# A helical minibinder and an Acetobacteraceae antitoxin

Target sequence: MSHSQPQETTDYESALEMRAGGSLSAEDVGHLLGVTLQEVDKRRRERALLAIQHGDEWAYPRAQFAGTETIPYLARVVEGLEVSGPWVTSEFLITPDDTLDGLTPREALLQGGEMRDRVLSLVRGWSEGEGFP

Starting binder sequence: MDLEKLLEEGKKAVKDPNISTEEAIEMLKPFFKYVLENGDLEDPEVRRILRELRKLDFKAKKKLREEQ

This is the structural model for those sequences.
Amino acid sequence: MSHSQPQETTDYESALEMRAGGSLSAEDVGHLLGVTLQEVDKRRRERALLAIQHGDEWAYPRAQFAGTETIPYLARVVEGLEVSGPWVTSEFLITPDDTLDGLTPREALLQGGEMRDRVLSLVRGWSEGEGFP
Amino acid sequence: MDLEKLLEEGKKAVKDPNISTEEAIEMLKPFFKYVLENGDLEDPEVRRILRELRKLDFKAKKKLREEQ
Repeated sequence: MSHSQPQETTDYESALEMRAGGSLSAEDVGHLLGVTLQEVDKRRRERALLAIQHGDEWAYPRAQFAGTETIPYLARVVEGLEVSGPWVTSEFLITPDDTLDGLTPREALLQGGEMRDRVLSLVRGWSEGEGFP
Repeated sequence: MDLEKLLEEGKKAVKDPNISTEEAIEMLKPFFKYVLENGDLEDPEVRRILRELRKLDFKAKKKLREEQ
């Protein structure tokens, strides 16, 4: 059997992208945030934006944005879940969580206060790892 | 659908000593997909299962990077 294409990865990414409300191009992110494409790329490299690589281009899940800004503390989430990658991070942001009283992490970060602190605790605990079973 | 059984199957797949870490990561994706497509996100058990799958994925991906 030859090396398999990441076909299953593509199908999985499509399912997550649809659930997250789609993604923006770097150009669209620049327009949304009011910054240059170069600044968008800089923020991506600094892990201040959640980005998914499609060949030579980058896609930016919509869930990370609220209005004309990124959601609060996005960089901490992206950095903390960096090992998991952008699709799992997107799924995390949009999935209601019982430790957040049924809010999604996105909603909890936007709400602020205790709920935001709970999200940051989840991210820190996750990035520190549990024993691999 | 027995979500607990699905999670146990995912755990066994990741622990299989006969597959590579990269293969284990790939084997988790169908479990994620199945739960996301068939599970009610308002169900606390579905939420818990997704959280456990994310933990398994993280540990496998961390292990893969250390093998690099």

The target was an Acetobacteraceae protein containing an antitoxin Xre/MbcA/ParS-like toxin-binding domain, and the sequence shown may be only one domain of it. Its partner was a 68-residue minibinder. Every structure and effect on binding described here was a computed estimate, presumably reasonable but never measured.

At the start, binder helix 2 lay against target residues from Thr9 to Arg19. Binder helix 3 crossed a largely hydrophobic surface formed by the target's Val83, Val88, Phe92 and Trp126, bordered by its acidic Glu82, Glu91, Asp97 and Asp98.

## The end of helix 3 and the helix 2 flank

In round 1, under p.Leu56Met/p.Asp57Glu, the interface was predicted to weaken. Binder Leu56 had made no steady contact, and Asp57 had only grazed the target's Ser84 and Val88. The variant could not be placed reliably on the target, and the sparse original contacts did not explain why. The starting design remained the running best.

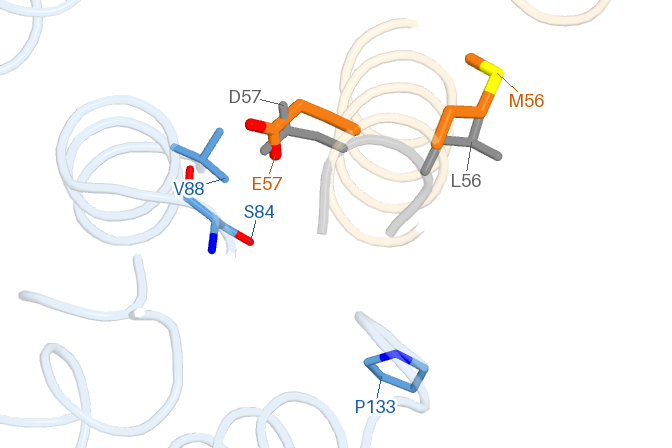
The p.Leu56Met/p.Asp57Glu substitutions near target Ser84, Val88 and Pro133, with old side chains gray, new ones orange and target residues blue. In every panel, a dashed line is a polar contact in that particular model; a bond that most other predictions lack is treated as absent in the text.

Round 2 entered p.Glu26Trp/p.Arg65Lys, with a strongly unfavorable predicted effect on binding. Binder Glu26 had brushed target Thr9, while Arg65 had formed a salt bridge with Glu82 and rested against Val83. No dependable arrangement emerged for the variant, which was discarded. Lysine keeps the charge but lacks arginine's broad guanidinium group, although the bulky tryptophan could equally have been responsible.

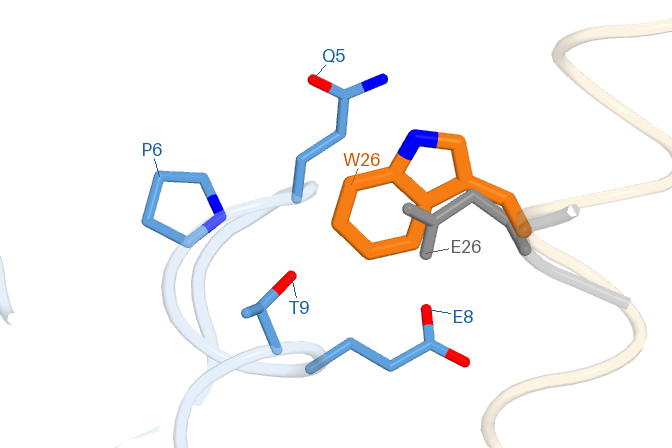
The p.Glu26Trp substitution beside target Gln5, Pro6, Glu8 and Thr9.

In round 3, p.Leu50Lys/p.Phe58Val/p.Arg65Ala severely compromised predicted affinity and was dropped. Binder Leu50 had lightly touched target Glu91 and Thr95, and Phe58 had lain against Val83, Trp126 and Gly129. The new complex was too uncertain to read, but valine would fill much less space than the ring, and alanine could not continue the salt bridge to target Glu82.

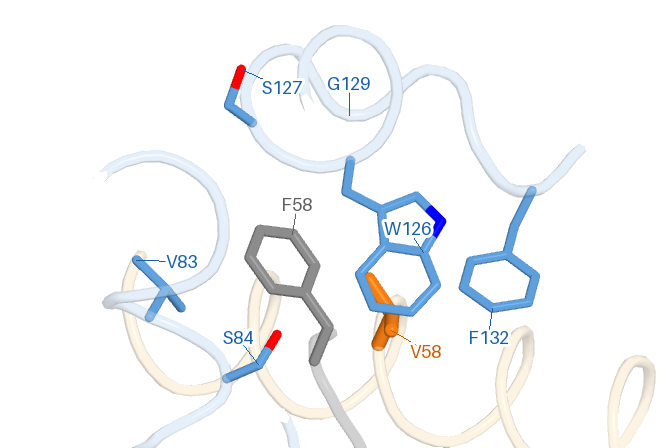
The p.Phe58Val substitution among target Val83, Trp126, Gly129 and Phe132.

Compared with the running best, p.Leu36Glu/p.Arg65Val in round 4 produced far looser predicted binding and was also dropped. Binder Leu36 had packed against target Leu16, with a backbone hydrogen bond to Arg19. Again the placement was unreliable. Glutamate may have been unwelcome near the target's Leu16 and Glu91, and valine removed the charge that had paired with its Glu82.

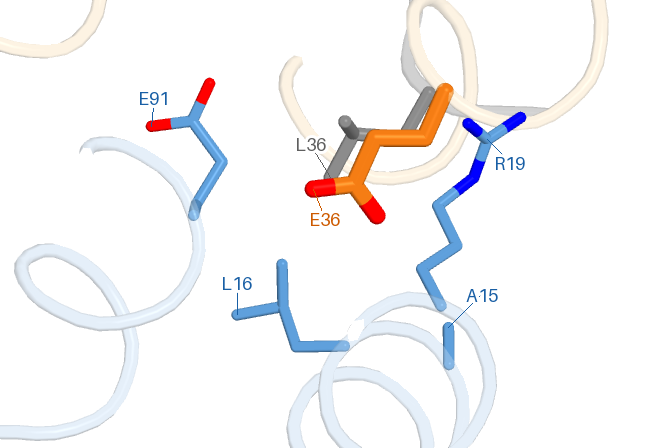
The p.Leu36Glu substitution, laid onto the earlier design's pose, near target Ala15, Leu16, Arg19 and Glu91.

## The middle of helix 3

In round 5, under p.Arg51Asn/p.Arg54Met, the interface was predicted to become much stronger. Binder position 51 exchanged a salt bridge with target Asp97 for a hydrogen bond to the backbone of Pro96. Met54 gave up the salt bridge with target Glu91 but kept the packing against Val88, Glu91, Phe92 and Trp126, and added Thr95. A flexible, uncharged side chain plausibly suited this greasy hollow by sparing the cost of burying a charge.

Elsewhere, binder Leu36, Leu50 and Lys55 gained packing against target Ala15, Thr95 and Trp126, respectively, while hydrogen bonds to target Thr9 and Arg19 disappeared. The pair was carried forward.

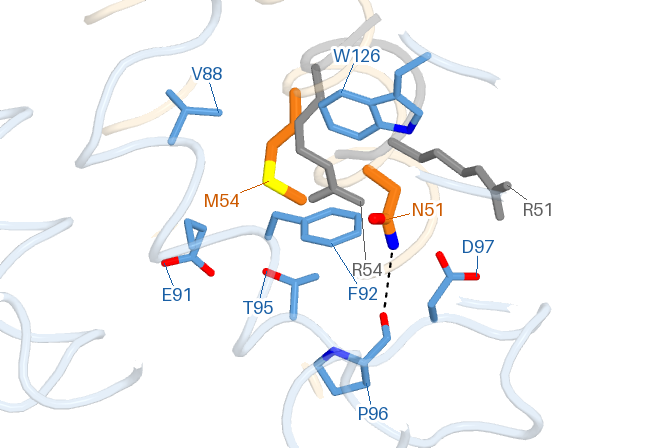
The p.Arg51Asn/p.Arg54Met substitutions with target Val88, Glu91, Phe92, Thr95, Pro96, Asp97 and Trp126.

Round 6 entered p.Lys55Arg/p.Lys59Tyr, and the predicted effect was favorable. Binder Arg55 lay against target Trp126, as the lysine had, while position 59 shifted its contact from target Phe132 to Gly131. Flat guanidinium and phenol groups may have fitted well against the tryptophan ring and the exposed backbone of the target's tail, though their contributions could not be separated. Both joined the running best.

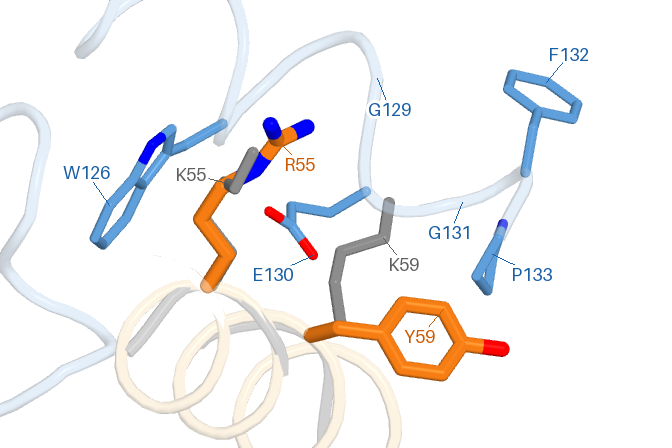
The p.Lys55Arg/p.Lys59Tyr substitutions beside target Trp126, Gly131 and Phe132.

## Position 36 and the edges of the site

In round 7, p.Leu36Ser/p.Glu66Ala compromised predicted affinity and was set aside. Binder Leu36 had by then been nestled among target Ala15, Leu16, Arg19 and Glu91, whereas serine offered only a backbone hydrogen bond to Arg19. Position 66 had no steady contact in either form, so lost leucine packing seemed the likelier cause, even though binder Leu41 settled against target Pro96.

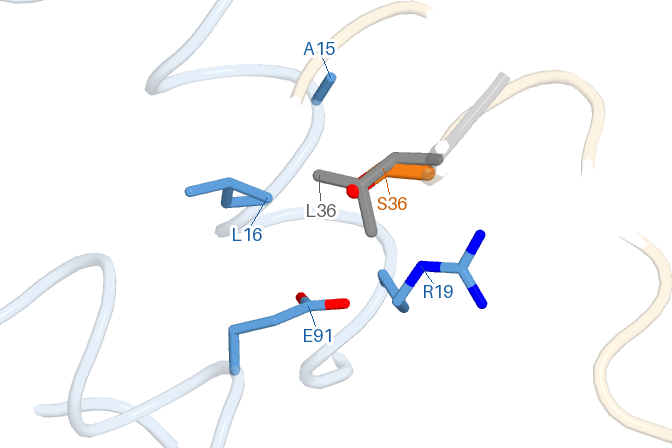
The p.Leu36Ser substitution facing target Ala15, Leu16, Arg19 and Glu91.

Against the running best, p.Leu41Phe/p.Phe58Met in round 8 gave looser predicted binding. In the binder's loop, Phe41 leaned on target Arg19, which leucine had scarcely reached. Met58 retained the ring's contacts with target Leu81, Trp126 and Ser127 but lost Val83, suggesting that it covered the patch less fully. Binder Arg47 also lost its salt bridge with target Asp98. New contacts from binder Tyr59 to the target's Pro133 backbone and from Arg65 to Val83 did not compensate, and the pair was rejected.

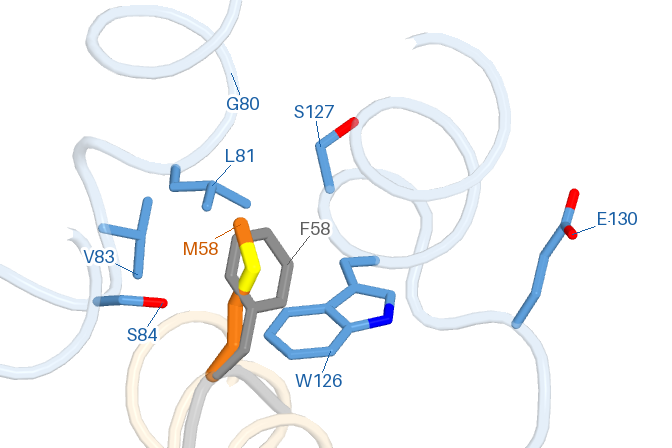
The p.Phe58Met substitution among target Leu81, Val83, Trp126 and Ser127.

In round 9, under p.Phe32Leu/p.Leu36Arg/p.Leu41Ile, the modelled interface became weaker. Binder Leu32 preserved the contact with target Tyr12, and Ile41 packed against Pro96. Arg36 formed a salt bridge with target Glu91, but it left Ala15 and Leu16 and brought its positive charge close to Arg19. Repulsion and lost nonpolar contact probably outweighed the new ion pair. Binder Lys29 also slipped off target Tyr12, and the running best stood.

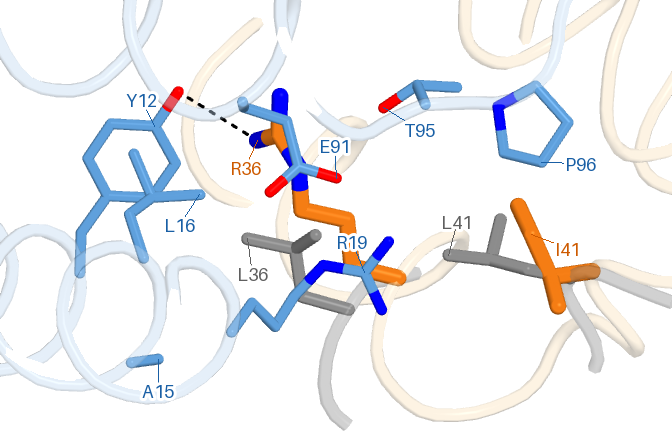
The p.Leu36Arg/p.Leu41Ile substitutions near target Ala15, Leu16, Arg19, Glu91 and Pro96.

Round 10 entered p.Lys15Leu/p.Pro44Phe/p.Tyr59Lys, with an unfavorable predicted effect. In binder helix 1, position 15 moved from target Pro133 to Phe132, which binder Val14 also reached. Phe44 pressed against target Asp98, a poor partner for a nonpolar ring, where proline had made only glancing contact. The restored Lys59 returned from target Gly131 to Phe132. The result was consistent with a preference for tyrosine there but did not isolate it, and none of the three was kept.

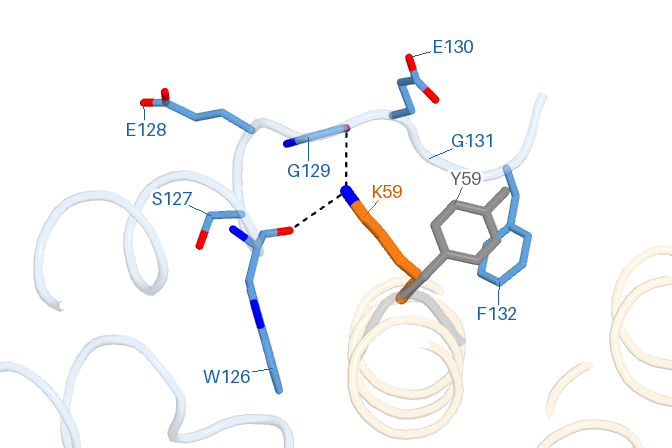
The p.Tyr59Lys substitution alongside the target segment from Trp126 to Phe132.

## Around the target's Glu91 and Thr95

In round 11, p.Leu36Asn/p.Met54Arg sharply reduced predicted affinity and was abandoned. Binder Asn36 traded leucine's broad packing for a hydrogen bond to target Glu91. Arg54 recovered its salt bridge with that glutamate, but both it and binder Leu50 lost contact with target Thr95. Polar bonds to Glu91 thus appeared a poor substitute for nonpolar packing around it, although binder Leu41 did gain contact with target Arg19.

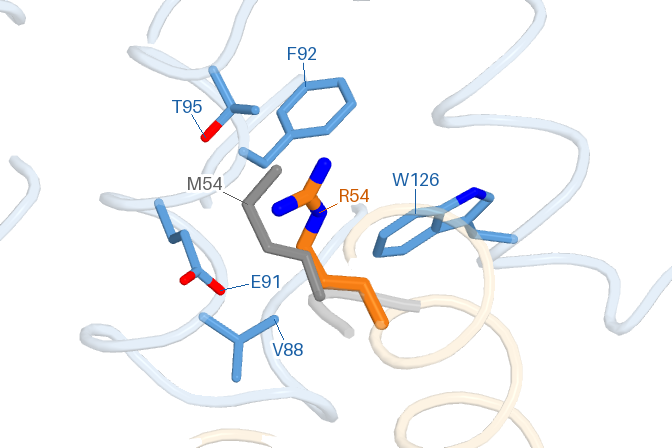
The p.Met54Arg substitution among target Val88, Glu91, Phe92, Thr95 and Trp126.

Relative to the running best, p.Leu36Ser/p.Arg47His in round 12 produced looser predicted binding and was not retained. Binder Ser36 only skimmed target Arg19 and Glu91. His47 stayed against target Pro96 but, being shorter and mostly uncharged, lost arginine's salt bridge with Asp98. Either loss could have mattered more than the packing that binder Lys33 and Leu41 gained on target Tyr12 and Arg19.

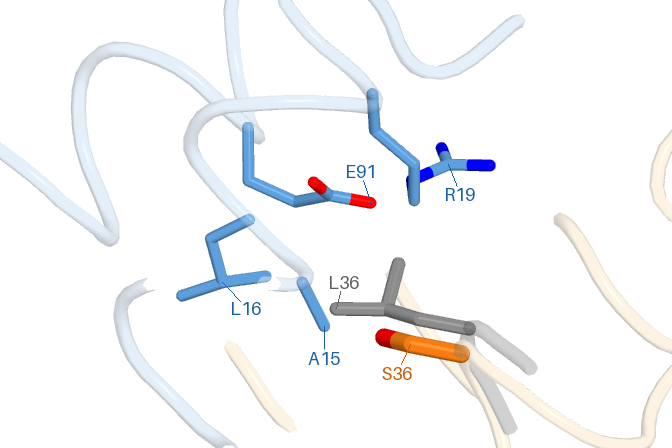
The p.Leu36Ser substitution opposite target Ala15, Leu16, Arg19 and Glu91.

In round 13, under p.Lys29Glu/p.Leu50Phe, the interface was expected to become much weaker. Binder Lys29 had lain along target Tyr12, whereas the shorter, acidic Glu29 held no steady contact. Phe50 touched target Glu91 and Thr95 just as leucine had, but its rigid bulk may have disturbed the surroundings, since binder Leu36 lost Glu91. Binder Arg65 gained contact with target Val83, yet the pair was discarded.

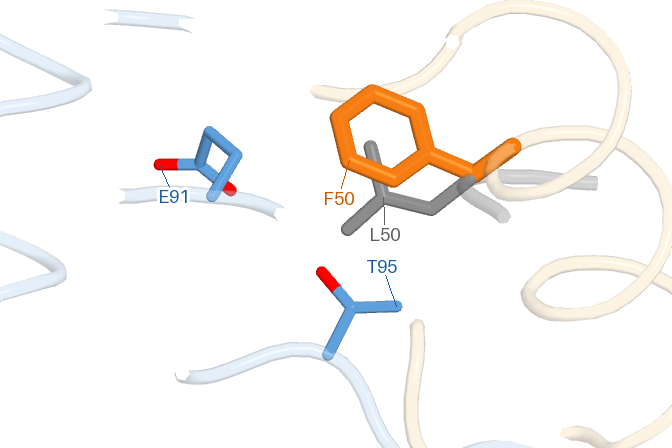
The p.Leu50Phe substitution beside target Glu91 and Thr95.

Round 14 entered p.Met54Gln/p.Tyr59Met, and the predicted effect was strongly unfavorable. The variant had no trustworthy position on the target and was rejected. Glutamine is close to methionine in size but would bring a polar amide toward target Val88, Phe92 and Trp126, a plausible liability like the arginine before it. The binder had also lost the ring that covered target Gly131, so the cause remained uncertain.

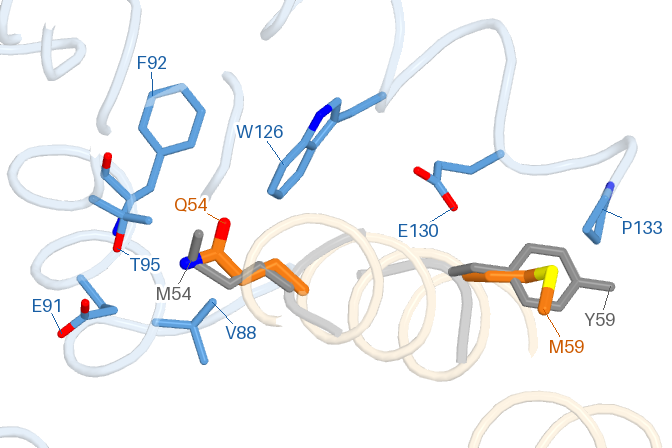
The p.Met54Gln/p.Tyr59Met substitutions, laid onto the earlier design's pose, near target Val88, Phe92, Trp126, Glu130 and Pro133.

## The Tyr12 flank and the Trp126 surface

In round 15, p.Lys29Tyr/p.Arg65Gln lowered predicted affinity and was set aside. Binder Tyr29 kept the contact with target Tyr12 and added Thr9. Neutral Gln65, however, lost the salt bridge with target Glu82 and merely grazed Val83, while binder Lys15 left target Pro133. The missing ion pair offered a plausible explanation.

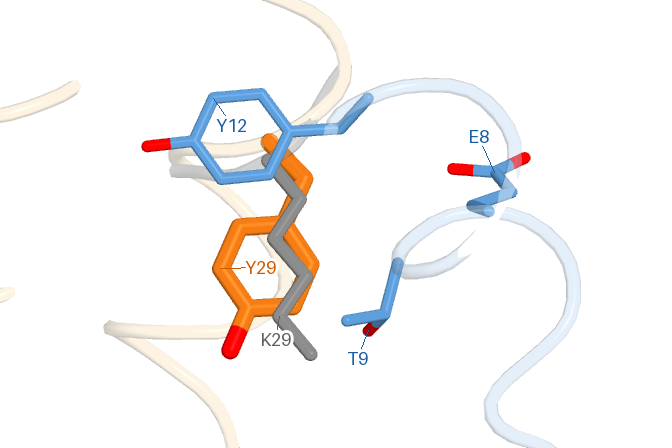
The p.Lys29Tyr substitution beside target Glu8, Thr9 and Tyr12.

Compared with the running best, p.Phe32Leu/p.Leu50Met/p.Glu52Gly in round 16 produced tighter predicted binding. Binder Leu32 still met target Tyr12, Met50 kept Thr95 while releasing Glu91, and Gly52 brushed Phe132 where glutamate had made no steady contact. Binder Lys33 and Leu41 gained packing on target Tyr12 and Pro96, and Arg55 formed a hydrogen bond to the backbone of target Gly125.

Smaller or more flexible side chains may have let the helices settle more closely. No single substitution could be credited, and Leu32 had also featured in the weaker variant of round 9. All three were carried forward.

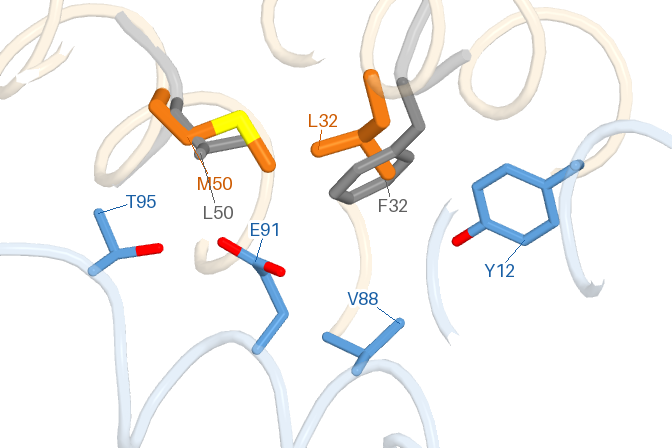
The p.Phe32Leu/p.Leu50Met substitutions with target Tyr12, Val88, Glu91 and Thr95.

In round 17, p.Gly10Ala/p.Met50Leu/p.Phe58Val severely compromised predicted affinity and was rejected. Binder Gly10 had made no steady contact, Met50 had touched target Thr95, and Phe58 had spanned Leu81, Val83, Trp126 and Ser127. The variant's placement was unreliable. Since Leu50 had been compatible with earlier complexes, suspicion fell on Val58, shared with round 3, although Ala10 could not be excluded.

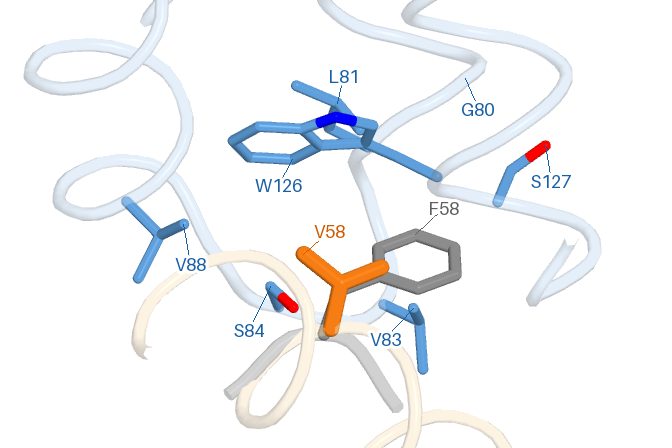
The p.Phe58Val substitution among target Leu81, Val83, Trp126 and Ser127.

## The interface as a whole

The best design came from round 16 and carried p.Phe32Leu/p.Leu50Met/p.Arg51Asn/p.Glu52Gly/p.Arg54Met/p.Lys55Arg/p.Lys59Tyr. Its interface was modelled with confidence, and its predicted binding was far better than that of the starting design.

Final binder sequence: MDLEKLLEEGKKAVKDPNISTEEAIEMLKPFLKYVLENGDLEDPEVRRIMNGLMRLDFYAKKKLREEQ

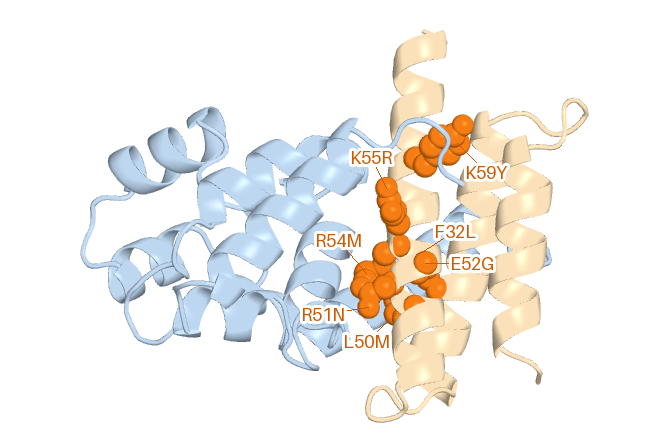
The whole final complex, with the target pale blue, the binder pale orange and the side chains that differ from the start as orange spheres.

The predictions favored a hydrophobic center on binder helix 3: flexible, nonpolar Met54 against target Val88, Phe92 and Trp126, and aromatic Phe58 across Leu81, Val83 and Trp126. On helix 2 they favored leucine at 36, beside target Leu16 and Arg19, with Lys29 and a hydrophobic residue at 32 against Tyr12.

Around that center, the favored binder placed Met50 on target Thr95, Asn51 at the Pro96 backbone, and Arg55 and Tyr59 along the stretch from Gly125 to Pro133. Its Arg47 and Arg65 paired with target Asp98 and Glu82 at opposite edges.

Since substitutions always came in groups, each preference remained an inference. Taken together, the predictions argued against polar or charged residues at binder positions 36 and 54, even when they bonded to target Glu91. They also disfavored a smaller side chain at 58, replacing either edge arginine, and combining an acid at 29 with a bulky ring at 50.